How can an antibody grip a surface that mixes flexible lysines and arginines, exposed leucines and open loop backbone? Each gives up water on different terms, and here they lie side by side, on an HMG box domain-containing protein from Piromyces sp.

The target: MSSFQKRRRTPKHPSQPKHPSSAFLFYLREVRSGYVAQHPTKSLGFISKLISKAWKELSDEEKAIYVKKSEEDKIRYNNEKKIWEEEMAKKKNNSNC

The starting antibody Fv: VH: DVQLQESGPSLVKPSQTLSLTCSVTGDTSSIDYLSWIRKFPGNRLEYMGYVLDDGSAYYNPSLKSRISITRDTSKNQYYLDLNSVTTEDTATYYCANLATGYWGQGTLVTVSA VL: DIVLTQSPATLSVTPGNSVSLSCRASQSIDDDLHWYQQKSHESPRLLIKYASTLESGIPSRFRGRGRGTRFRLSINSVETEDFGMYFCQQSLRQPATFGGGTKLEIK

Predicted structure:
Amino acid sequence: MSSFQKRRRTPKHPSQPKHPSSAFLFYLREVRSGYVAQHPTKSLGFISKLISKAWKELSDEEKAIYVKKSEEDKIRYNNEKKIWEEEMAKKKNNSNC
Amino acid sequence: DVQLQESGPSLVKPSQTLSLTCSVTGDTSSIDYLSWIRKFPGNRLEYMGYVLDDGSAYYNPSLKSRISITRDTSKNQYYLDLNSVTTEDTATYYCANLATGYWGQGTLVTVSA
Amino acid sequence: DIVLTQSPATLSVTPGNSVSLSCRASQSIDDDLHWYQQKSHESPRLLIKYASTLESGIPSRFRGRGRGTRFRLSINSVETEDFGMYFCQQSLRQPATFGGGTKLEIK
């Protein structure tokens, strides 16, 4: 891992867990391909503006499914982070010997 | 925070393929698509294209069929391939997410015999 | 493609004075215009989104105005850290396009 990525870390592990996604990001991922298809000449910046506006106009009930996905993702992240941190601690202790 | 970093050769010969990698570290969940932009000598910026997280891509017609933008989500890496380069492709290449304003540091690629 | 024309090409200013930079679009782009700063050997830094929305962490001395085809970036009481290149970028139509830039330099 020395060619284009000069890191001073141990050999690459399975990646750190991905950070949790926001409720808006879950919404964005669900709807963006449809917006892109409906607006073939518009840039992603324009499309992002439309999606952001649509998100702000959702009711709390309509947002709830995305809020729930985001909360579940936080739980997923916390569990994976705990396991990953325990694995890193084991490897650090072994390398210090 | 999110960090973007371009990597690849700094010198490419004419007619070859220019291949660059963008590595995303930090809060990678905040990056949902990736664009490539290049800056020519003389400060002209050109938007090259993007790839979405579903693998679909857009390419600037000025680059026609010479360009390919791809991704590997398991590595949080994005790739630019530009075929059949000429000296006119000499530029600083950036990966960026324009919605969030995150840009890499840029990498100068010189196309020369 | 939508052409963005920035003026002036170079703007010399004494720190403490205020400046205004212009970006003109070849066709109406509503408020889909963004401003970037780029200092030597650095990547572009987003200052203003959608003509007038200040990006988080950007000093309040920066202000964007405009809609349609005429846009301006103002910097109140220029500081030495503000010298560098400024670009506008449109996000209405593909491909996204950038202006030619304005160089802000010390007088």

The structures and all effects on binding are computed guesses, presumably reasonable but never measured. Numbering runs sequentially along each chain. Binder residues are marked heavy or light, and all others belong to the target. Each trial mutates the best design so far, called the reference.

Q: Which direction does predicted binding move with heavy G26A and light R93Y?

A: Nowhere; it stays about flat. Light Y93 rests against target K42, removing a meeting of two positive charges. However, heavy A26 finds no lasting contact, and light Y50 loses its hydrogen bond to the G45 backbone. Gains and losses may cancel. The starting design remains the reference.

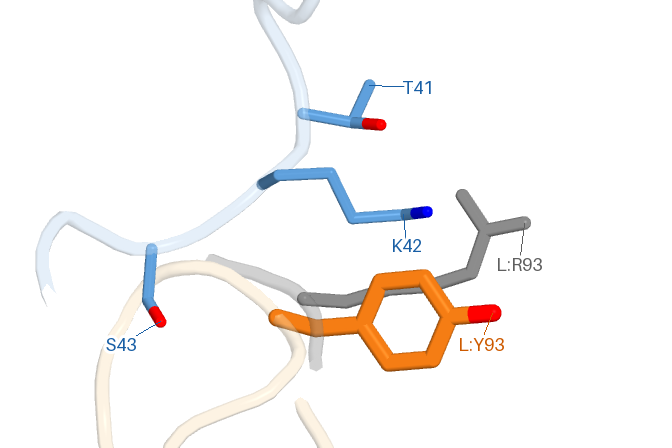
Light R93Y beside target T41, K42 and S43, with the old side chain gray, the new one orange and the target's residues blue. Here and below, any dashes link polar atoms that lie close in one sampled model; the text goes by what most predictions agree on, which may be fewer bonds.

Q: Following heavy D54R and light S91T, how does the binder compare with the reference?

A: It is predicted to bind far worse. In the reference, heavy D54 only grazes S33, while the backbone of light S91 hydrogen-bonds to S43 and F46. The variant cannot be placed reliably on the target, so contacts cannot tell us which mutation is responsible.

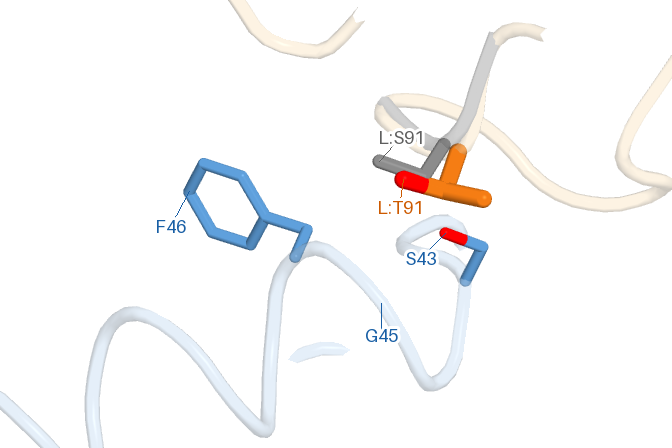
Light S91T, laid onto the earlier design's pose, near target S43, G45 and F46.

Q: Does light Q94D leave binding better or worse than the reference?

A: Better, by prediction. Light Q94 hydrogen-bonds to the T41 and K42 backbone, whereas the shorter aspartate bonds to the L44 backbone and still lies against S43. A carboxylate is a good acceptor for a backbone NH, which may explain the gain. The binder also shifts: heavy G26 and heavy S74 gain hydrogen bonds to H19 and S15, while light Y50 and light S91 lose theirs to G45 and F46. This becomes the reference.

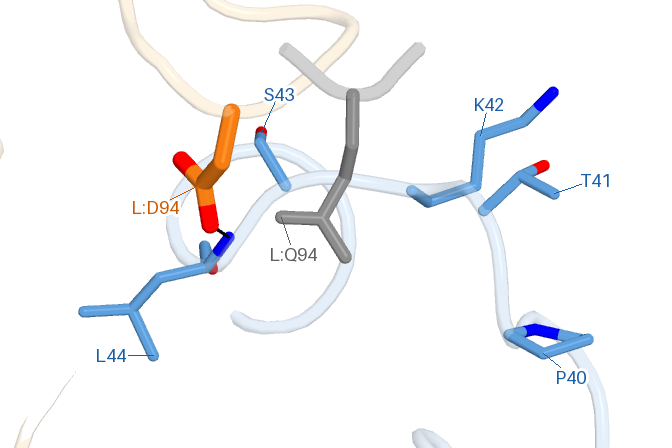
Light Q94D beside target P40 through L44.

Q: Would you expect heavy G26A to leave the target bound more firmly?

A: No, about as firmly in the prediction. Both residues bond to H19 through their backbone, which needs no side chain. Heavy S30 and heavy N76 gain contacts with P20 and H19, and heavy S74 loses its bond to S15, with no clear net benefit. The reference stands.

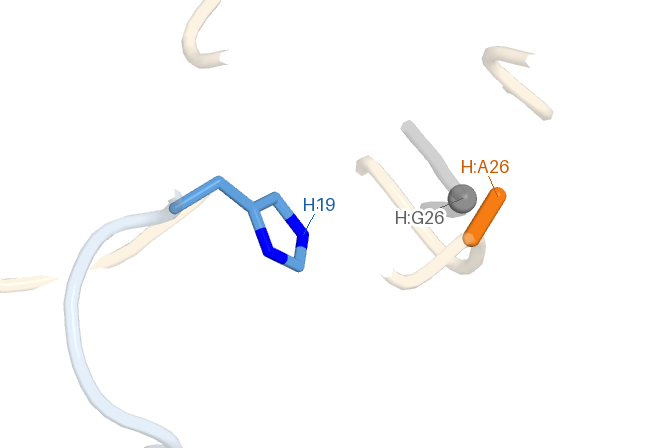
Heavy G26A beside target H19.

Q: Which way does predicted binding move with heavy G26A and light R93Y, now on a design carrying light D94?

A: Upward. Light R93 hydrogen-bonds to T41 but holds its charge near K42; tyrosine instead lays a neutral ring against that lysine. Elsewhere, heavy V24 and heavy S30 gain contacts with H19, and heavy D27 forms a salt bridge with K81.

Since heavy G26A alone changes little, the tyrosine appears to make the difference, at least with the alanine present. The same pair does not help the starting design, so its value probably depends on the pose. Both mutations are carried forward.

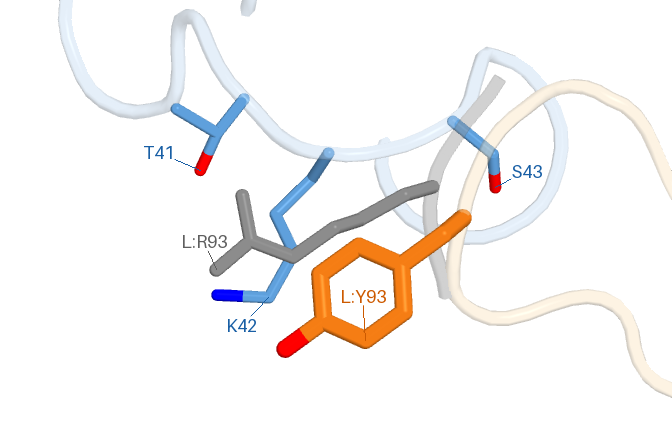
Light R93Y beside target T41, K42 and S43.

Q: After heavy D53P, how does the binder stand against the reference?

A: Its computed binding is far worse. Heavy D53 forms salt bridges with K18 and R29, while proline merely brushes R29 and R32. The bridge from heavy D27 to K81 and a bond from heavy N76 to H19 also go. The missing charge is a likely cause, though proline may distort the loop as well.

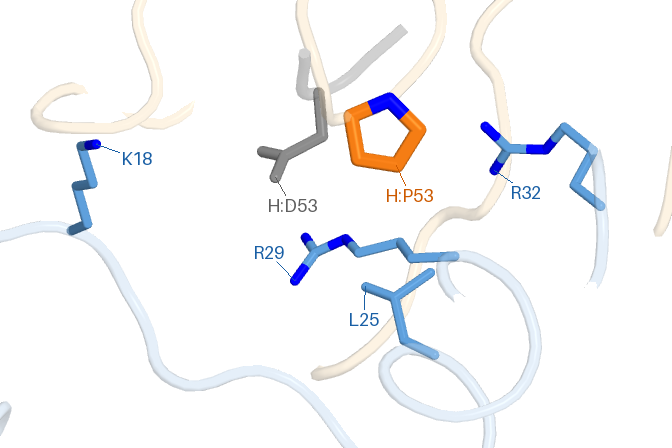
Heavy D53P near target K18, L25, R29 and R32.

Q: Tell me, is binding better or worse with heavy Y50R?

A: Worse, as modelled. Both side chains lie against L44, but light D94 loses its hydrogen bond to that leucine's backbone. An aromatic ring probably suits this nonpolar neighbor better than a flexible cation does, particularly on such a basic target.

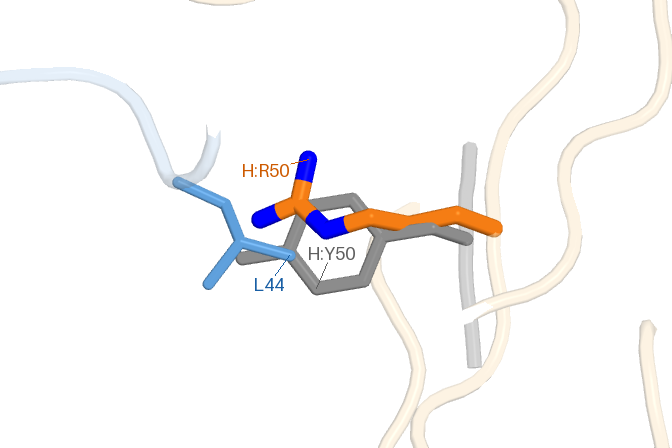
Heavy Y50R beside target L44.

Q: I'm curious: do heavy D32N and light Y93H leave the target held more firmly?

A: No, the predicted hold is far weaker. Heavy D32 pairs with R32 and touches L25; neutral asparagine gives up the salt bridge and sits against L28. Light H93 leaves K42 and only skims T41 and S43. The binder moves, shedding heavy-chain contacts with H19 and K81. Either mutation could be responsible.

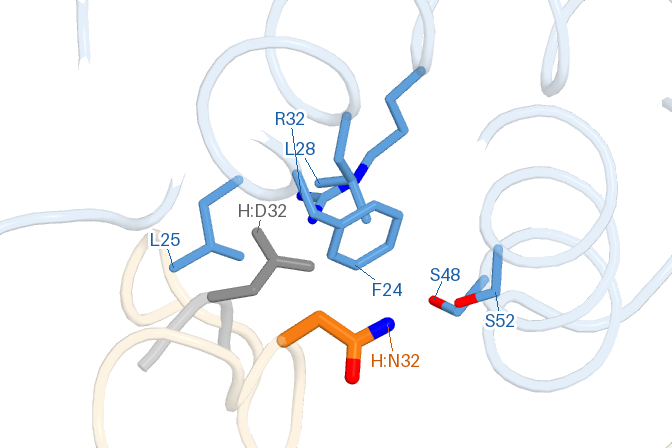
Heavy D32N among target residues including L25, L28 and R32.

Q: Where does predicted binding go with heavy S30W and light Y93S?

A: Downward. Heavy S30 hydrogen-bonds to the H19 and P20 backbone, whereas tryptophan hardly reaches even L25. Light S93 loses the ring's contact with K42, and the pose changes. Too much bulk at one site or too little at the other is plausible, but this pair cannot separate them.

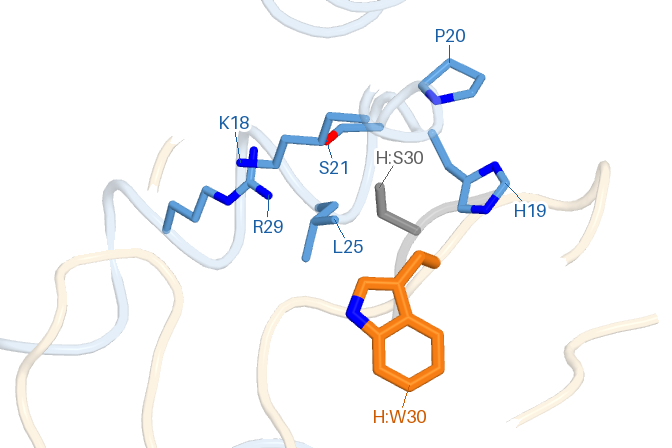
Heavy S30W near target K18 through S21, L25 and R29.

Q: Following light D94I, how does the binder compare with the reference?

A: It is expected to bind far worse. Isoleucine's side chain cannot replace the hydrogen bond to the L44 backbone, and it keeps no stable contact with the target. The binder repositions, and even heavy-chain contacts with H19 and K81 disappear. This suggests that light D94 helps set the whole orientation.

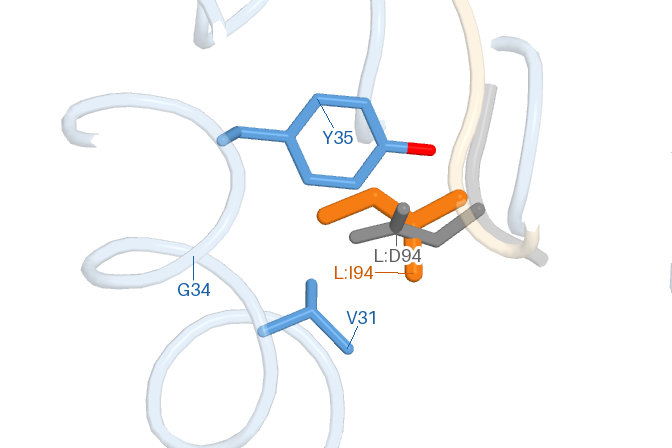
Light D94I, with the old binder laid onto the new pose, near target V31, G34 and Y35.

Q: Do heavy S30E and light A96N leave binding better or worse?

A: Better, the prediction says. Heavy E30 keeps the backbone bond to P20 and trades serine's bond to H19 for packing against K18, H19 and L25. Its length and negative charge plausibly suit this basic region, although no salt bridge appears. Light N96 just grazes S43, where alanine has no lasting contact. The contacts point toward the glutamate, but neither mutation is tested alone. Both enter the reference.

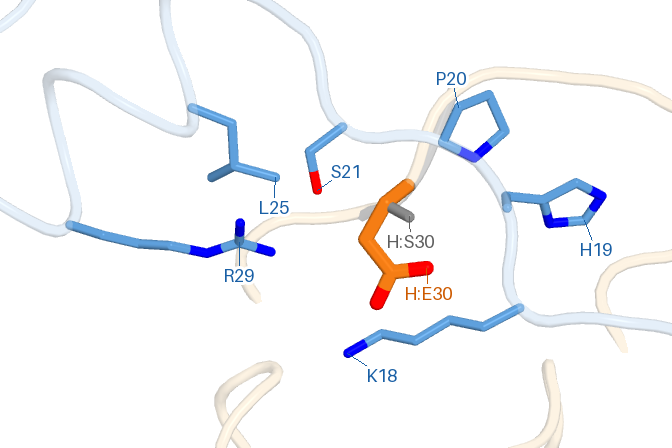
Heavy S30E near target K18 through S21, L25 and R29.

Q: What do you think: is the target bound more firmly with heavy A26G and light D94T?

A: No, far less firmly in the computed result. Heavy G26 lacks the bond to H19, and light T94 leaves S43 and L44 for T41 and K42. The altered pose gains some contacts, including bonds to R32 and S33, but loses the K81 salt bridge. Glycine and alanine perform alike in the earlier comparison, so suspicion falls on the threonine, without proof.

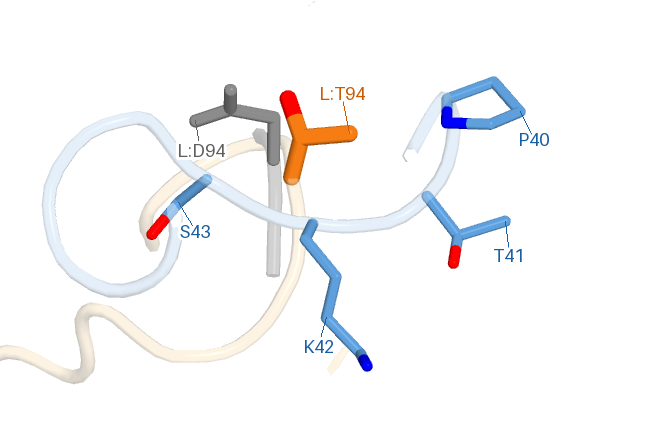
Light D94T, with the old binder laid onto the new pose, beside target P40 through S43.

Q: Which direction does modelled binding move with heavy L52Q?

A: Downward. Glutamine touches L44 just as leucine does, so the contacts alone do not explain the drop. Perhaps a polar amide pays to shed water and gets little back from a hydrocarbon neighbor.

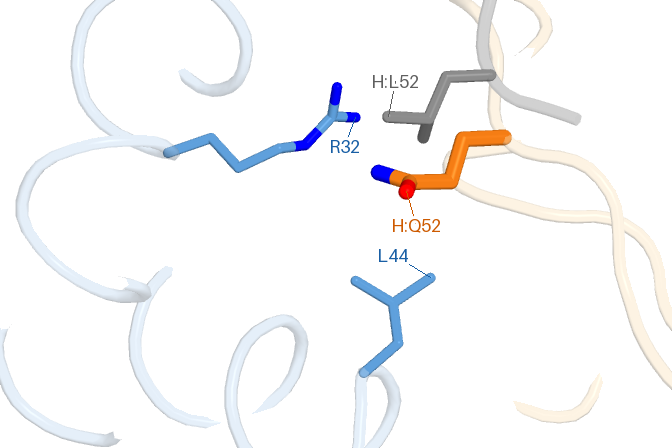
Heavy L52Q near target R32 and L44.

Q: With heavy E30K and light D94Q, how does the binder measure up to the reference?

A: It is predicted to bind far worse. Heavy K30 loses the glutamate's contacts with K18, H19, P20 and L25, possibly through charge repulsion. Light Q94 returns to its original bonds with T41 and K42 and releases L44. The binder shifts, and the K81 salt bridge breaks. Glutamine is already the poorer choice in a direct comparison, so the lysine's share is uncertain.

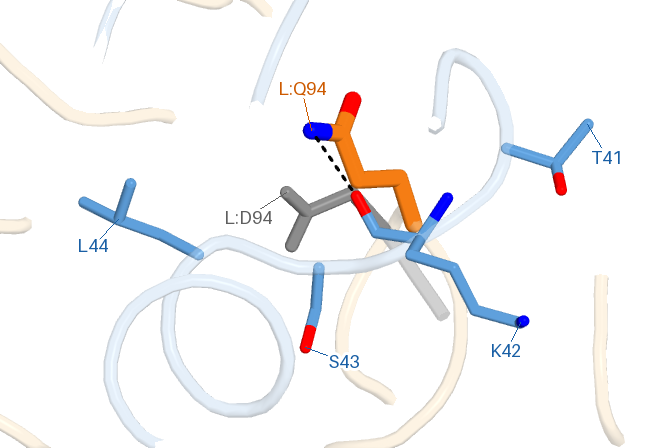
Light D94Q, with the old binder laid onto the new pose, beside target T41 through L44.

Q: Does heavy Y33K leave binding better or worse than the reference?

A: Worse, by prediction. The tyrosine presses against L44, while lysine makes only glancing contact with L44 and G45. A thin, charged chain is probably a poor substitute for a broad ring here. The reference stands.

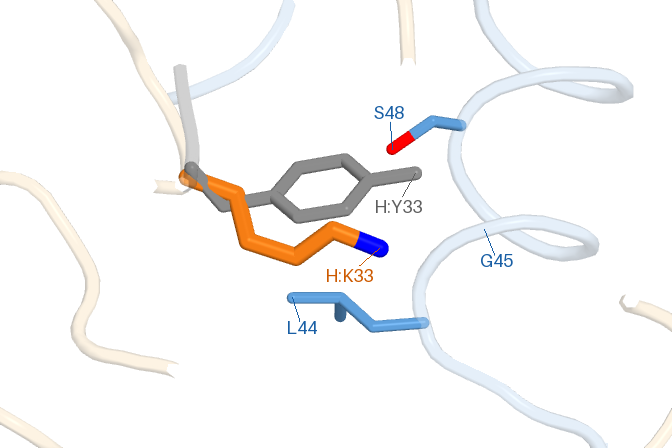
Heavy Y33K near target L44, G45 and S48.

The best design overall carries heavy G26A and S30E with light R93Y, Q94D and A96N. It is predicted to bind far better than the start, with a confidently modelled interface.

Its sequence: VH: DVQLQESGPSLVKPSQTLSLTCSVTADTSEIDYLSWIRKFPGNRLEYMGYVLDDGSAYYNPSLKSRISITRDTSKNQYYLDLNSVTTEDTATYYCANLATGYWGQGTLVTVSA VL: DIVLTQSPATLSVTPGNSVSLSCRASQSIDDDLHWYQQKSHESPRLLIKYASTLESGIPSRFRGRGRGTRFRLSINSVETEDFGMYFCQQSLYDPNTFGGGTKLEIK

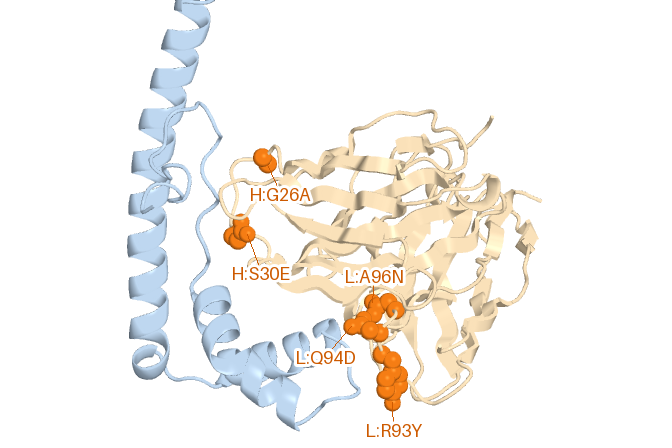
The whole final complex, with the target pale blue, the binder pale orange and the side chains that differ from the start as orange spheres.

So what does this target want? The predictions favor aspartate at light 94, bonded to the L44 backbone; glutamine and isoleucine do worse, as does a double mutant containing threonine. With that aspartate in place, they favor tyrosine at light 93 against K42. Around the L44 side chain, they prefer aromatic or nonpolar residues: heavy Y33, heavy Y50 and heavy L52.

They also favor acids facing the basic surface, with heavy D53 at R29 and, on evidence from paired mutations, heavy D32 at R32 and heavy E30 beside K18 and H19. Heavy D27 pairs with K81, light D31 and light D32 pair with K49, light L92 grips the loop around S43, and heavy V24 and heavy N76 in the framework hold H19, though no trial tests these directly.

The predictions argue against putting positive or polar side chains in place of the packing around L44, removing acids from their salt bridges, or giving up the short carboxylate at light 94 that appears to hold the pose.